Designing a Minibinder Against a TNase-like Domain

A leucine on a strand of the target, its backbone neighbors available for hydrogen bonding, marks the site considered here. The target is a TNase-like domain-containing protein from Alphaproteobacteria, and the binder has 71 residues. All structures and binding outcomes below are computed predictions, and none comes from an experiment.

Target sequence: MRLFGIDAPEMDHPYGKQAKWAMVKLCKGHLITAEIVDEDAHGRTVARCLLPDGRDLSAELVKQGLALDWPKYSGGKYRGLETEGVRKKLWRAAVRQQGRAELWDKYPTAQQRRDNS

Starting binder: SRRRLRRDIRRLQRLIREAPTSPRARREFERLARRVLREYPDIVAMFIDLRGRTLKIFTPRGTEEYPIPPP

That leucine is Leu31. The binder's first strand pairs with the target's backbone from Gly29 to Ala34, its second helix lies over Leu31, and its second strand reaches target Met23, Val24 and Thr45. Each step mutates the binder and is compared with the best design so far.

Step 1. Ala45Val/Phe47Tyr changes two residues of the first strand: Ala45 rests against target Cys27, and Phe47 against target Met1, Ile32 and Cys49. Predicted affinity is far lower, and the starting design stays. No reliable binding pose emerges. A branched side chain or an added hydroxyl may fit poorly on this nonpolar surface, but the two effects cannot be separated.

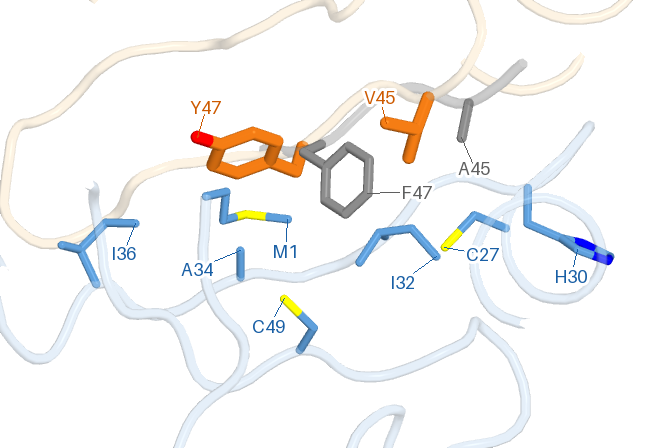
Ala45Val/Phe47Tyr near target Met1, Cys27, Ile32 and Cys49, with old side chains gray, new ones orange and target residues blue. These views use one predicted model apiece and draw its polar contacts as dashes; the discussion ignores those that don't recur across predictions.

Step 2. Leu37Trp replaces a leucine of the second helix that lies against target Gly29 and His30. The mutation is expected to hurt and is dropped. The complex cannot be modelled with confidence, perhaps because the indole is too large where the helix approaches the target's backbone.

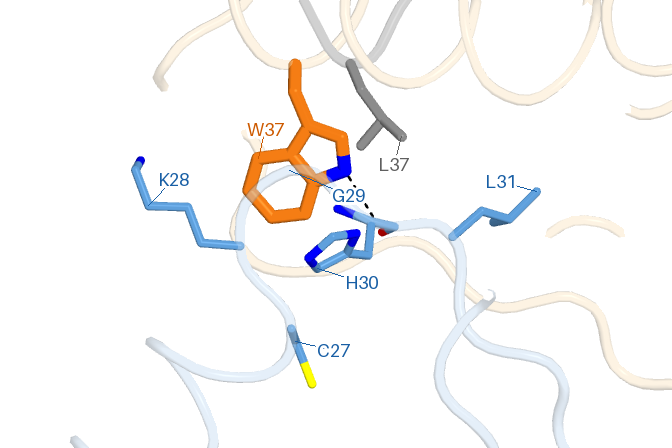
Leu37Trp beside target Gly29, His30 and Leu31.

Step 3. Arg34Gln/Ile48Ala alters a helix residue with no steady target contact and a strand residue that touches target Leu31 and Thr33. The variant outperforms the start in silico, and both mutations are kept. Ala48 loses those side-chain contacts but retains backbone hydrogen bonds to target Ile32 and Ala34, while Gln34 makes no lasting contact. Binder Ala33 now reaches target Leu31, Phe47 reaches target Cys27, and Asp49 reaches target Ile36, though binder Pro41 loses its hydrogen bond to target Lys28. The smaller side chain may let the binder settle closer, but neither mutation is tested alone.

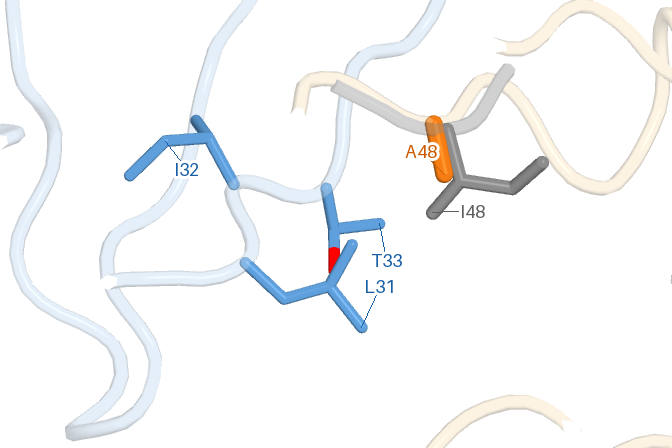
Ile48Ala beside target Leu31, Ile32 and Thr33.

Step 4. Leu37Asp/Leu50Ile changes the helix leucine, now touching target Gly29, His30 and Leu31, and a loop leucine that grazes target Ala34. The result is expected to be a much weaker binder and is discarded. It has no dependable pose. Burying a carboxylate in place of Leu37 would plausibly be costly, although Ile50 may contribute.

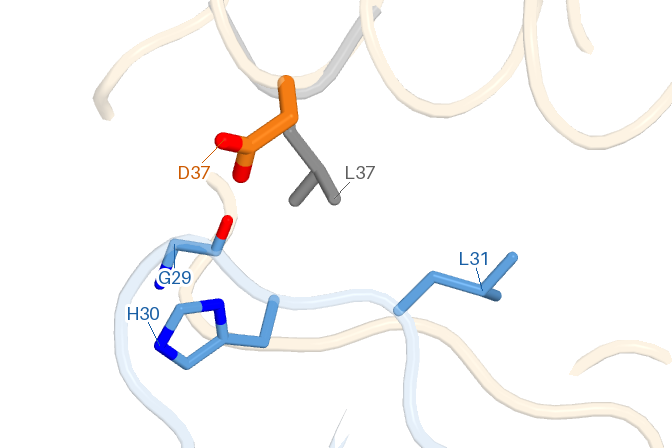
Leu37Asp, overlaid on the earlier design's pose, with target Gly29, His30 and Leu31.

Step 5. Phe47Trp/Ala48Val enlarges the ring that meets target Met1, Cys27, Ile32 and Cys49, along with the alanine that pairs with the target's backbone. This variant underperforms badly in silico and is set aside. Val48 keeps the backbone bonds, but Trp47 trades target Cys27 and Cys49 for Ala34, and binder Leu37 loses target Leu31. Extra bulk at either position may disturb the fit.

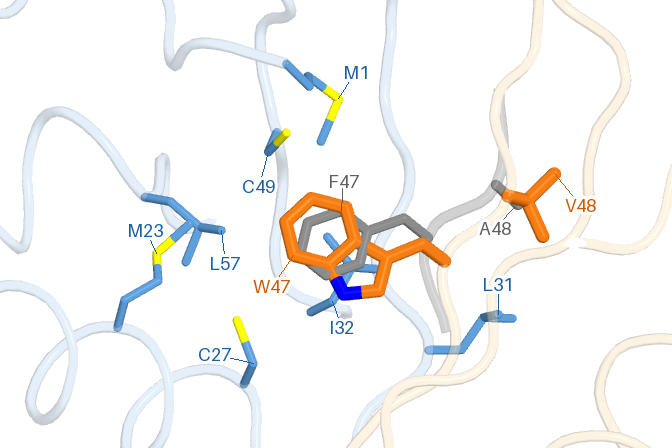
Phe47Trp/Ala48Val among target Met1, Cys27, Leu31, Ile32 and Cys49.

Step 6. Leu37Asn/Asp49Thr replaces the leucine over target Gly29, His30 and Leu31 and the loop aspartate against target Ala34 and Ile36. Predicted affinity falls sharply, so neither mutation is retained. The binder's placement is again uncertain. Asparagine is uncharged, so polarity alone may be unwelcome at position 37, though Thr49 could also be responsible.

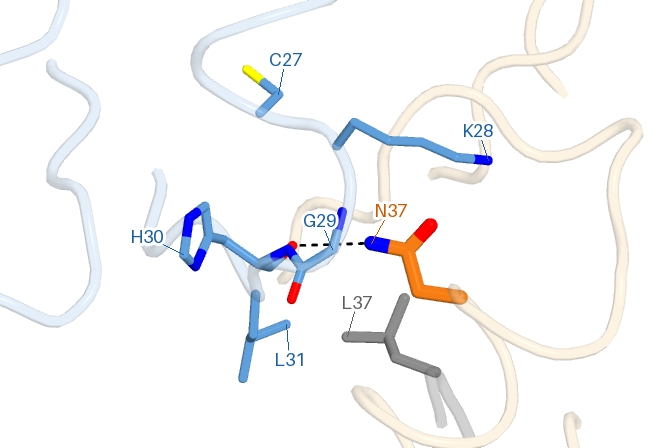
Leu37Asn near target Gly29, His30 and Leu31.

Step 7. Phe47Tyr, now on its own, adds a hydroxyl to the ring that contacts target Met1, Cys27, Ile32 and Cys49. The prediction is a weaker binder, and phenylalanine stays. Tyr47 touches only target Met1 and Ala34. Like tryptophan, it loses both cysteines, suggesting that this hollow suits a ring without extra size or polar groups.

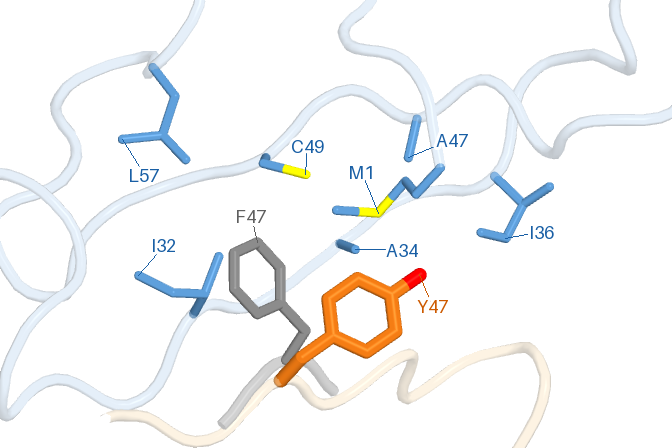
Phe47Tyr with target Met1, Ile32, Ala34 and Cys49.

Step 8. Leu37Ile/Leu50Asp swaps the leucine on target Gly29, His30 and Leu31 for its isomer, and puts a charge where the loop brushes target Ala34. The pair is expected to hurt and is not adopted. Yet Ile37 keeps all three contacts, and Asp50 touches target Glu35 and hydrogen-bonds to the backbone of target Ala34 and Ile36. Isoleucine's lower helix propensity or repulsion from Glu35 might outweigh these gains.

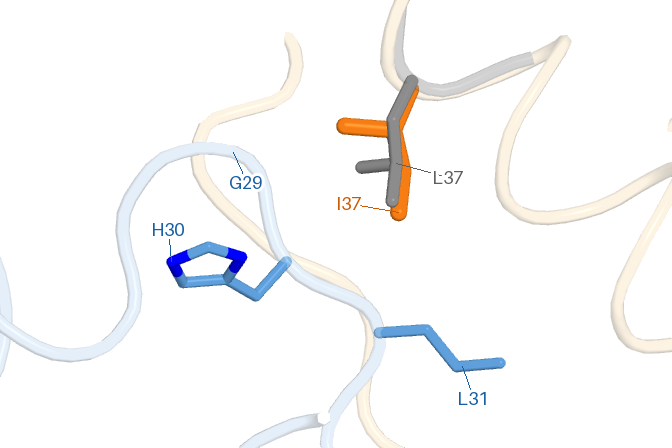
Leu37Ile against target Gly29, His30 and Leu31.

Step 9. Arg61Asp reverses the charge of a loop residue that has no consistent contact with the target. Predicted affinity is essentially unchanged, and arginine remains. Asp61 also stays clear of the target, while binder Phe58 gains target Val24 and Phe47 loses target Cys27. Charge here appears to matter little.

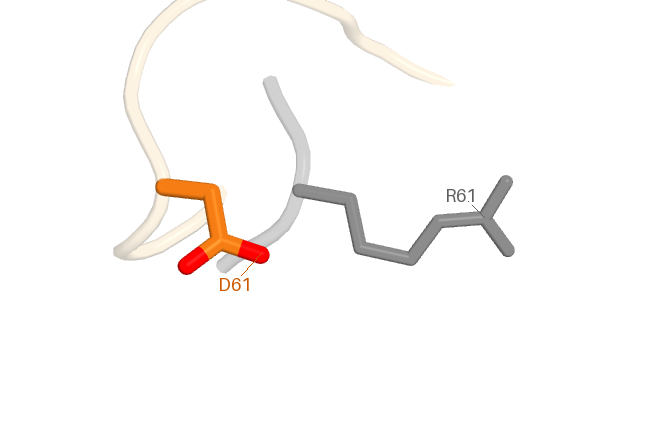
Arg61Asp, with no target residue close enough to be drawn.

Step 10. Glu30Leu replaces a glutamate of the second helix that leans on target Leu31. The variant underperforms in silico and is dropped. Leu30 makes only marginal contact with target Leu31. Glutamate's longer, flexible chain may reach it better, so a more hydrophobic residue need not pack more closely.

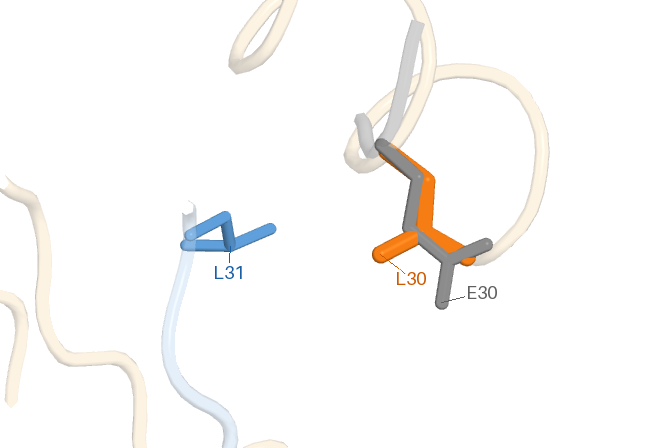
Glu30Leu next to target Leu31.

Step 11. Met46Lys/Lys56Glu changes one residue in each of the first two strands. Met46 touches target Leu31 and forms backbone bonds with target His30 and Ile32, while Lys56 skims target Met1 and Thr45. Expected binding is far weaker, and the pair is rejected. No convincing pose is found. A charge beside the paired strands may be hard to bury, but either mutation could be the cause.

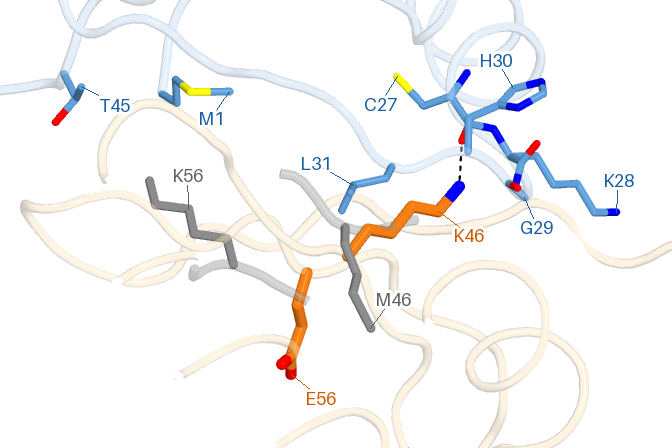
Met46Lys/Lys56Glu near target Met1, His30, Leu31 and Thr45.

Step 12. Met46Leu puts a shorter, branched side chain in place of the same methionine on target Leu31. Predicted affinity is higher, and this becomes the best design so far. Leu46 keeps both backbone bonds but gives up the side-chain contact. Binder Val44 gains target Val24 and Cys27, and Pro41 regains its bond to target Lys28, while binder Leu37 and Phe47 lose target Leu31 and Cys27, respectively. The benefit seems indirect, perhaps a better seating of the start of the strand.

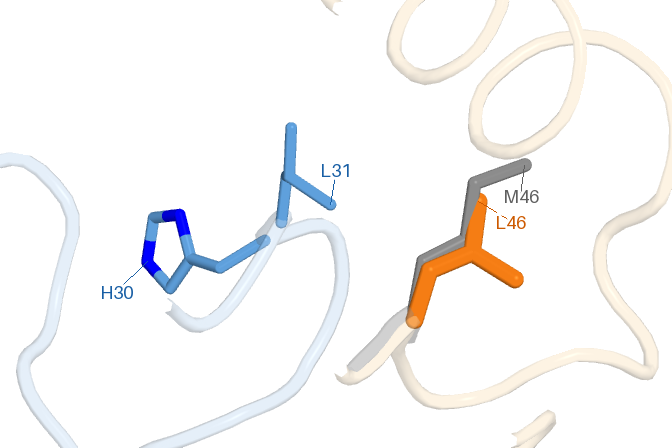
Met46Leu beside target His30 and Leu31.

Step 13. Val44Ile adds one carbon to a strand residue that touches target Val24, Cys27 and Lys28 and pairs with the backbone of target Gly29. The two designs perform about equally in silico, so valine stays. Ile44 loses the Cys27 contact, and binder Pro41 loses its hydrogen bond. The extra carbon appears tolerated but unproductive.

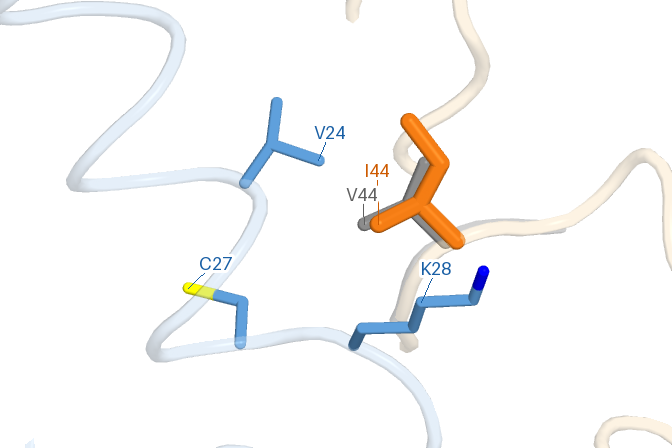
Val44Ile with target Val24, Cys27 and Lys28.

Step 14. Lys56Phe replaces the second-strand lysine, which at this point hydrogen-bonds to target Thr45. The variant is expected to be a stronger binder and is carried forward. Phe56 lies against both target Met1 and Thr45, and binder Arg53 picks up target Ile36. Covering nonpolar surface with a broad ring is probably worth more than an exposed hydrogen bond.

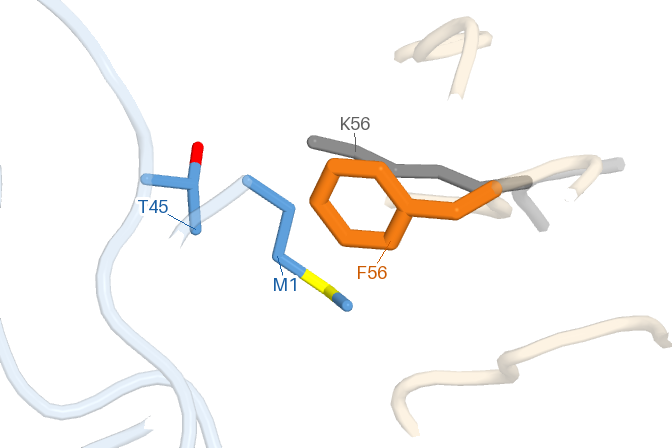
Lys56Phe beside target Met1 and Thr45.

Step 15. Arg51Ser/Phe56Leu shortens a loop arginine that just reaches target Glu35 and replaces the ring on target Met1 and Thr45. Predicted affinity is lower, and both mutations are abandoned. Ser51 has no steady contact, and Leu56 touches only Met1. Leucine may be too small to span both target residues, though losing a positive charge near Glu35 could also matter.

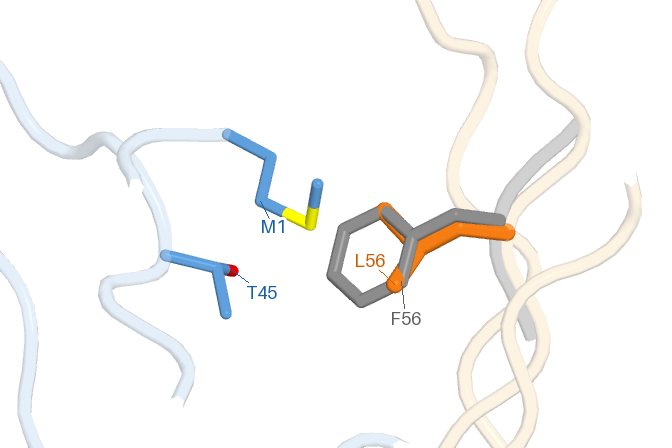
Phe56Leu near target Met1 and Thr45.

Step 16. Leu50Pro/Phe58Met changes the loop leucine, now against target Thr33, and a second-strand ring on target Met23, Val24 and Cys27. The pair is expected to help and is kept. Pro50 touches target Thr33 and Glu35, and Met58 preserves all three helix contacts. Binder Phe47 gains target Cys27 and Ala34 while losing Leu57. Proline may stiffen the loop, and methionine may leave Phe47 more room, but their separate contributions are unknown.

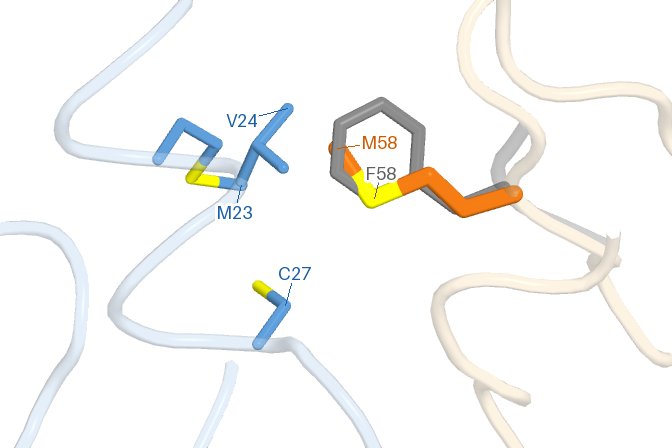
Phe58Met against target Met23, Val24 and Cys27.

The best design overall comes from step 16 and carries Arg34Gln/Met46Leu/Ile48Ala/Leu50Pro/Lys56Phe/Phe58Met. Its interface is modelled with confidence, and it far outperforms the starting design in silico.

Final binder: SRRRLRRDIRRLQRLIREAPTSPRARREFERLAQRVLREYPDIVALFADPRGRTLFIMTPRGTEEYPIPPP

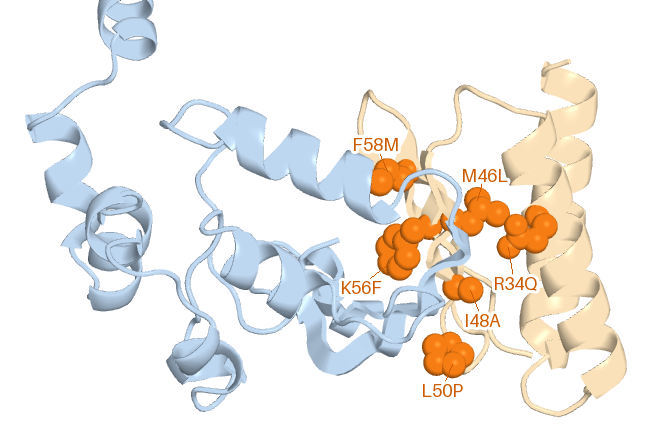
The final complex, with the target pale blue, the binder pale orange and side chains that differ from the start shown as orange spheres.

For this target, the predictions favor a binder strand that pairs through positions 44, 46 and 48 with target Gly29, His30, Ile32 and Ala34. Its side chains are best kept compact and nonpolar: valine or isoleucine at 44, leucine at 46 and, on evidence from paired mutations, alanine at 45 and 48. Phenylalanine at 47 fills the hollow formed by target Met1, Cys27, Ile32 and Cys49. A second phenylalanine at 56 covers target Met1 and Thr45, and methionine at 58, introduced together with proline at 50, meets the target helix at Met23, Val24 and Cys27. On the binder's helix, leucine at 37 and glutamate at 30 are preferred near target Leu31. The predictions argue against larger or polar rings at 47, against bulk and probably polarity at 37, and more tentatively against charge at 46.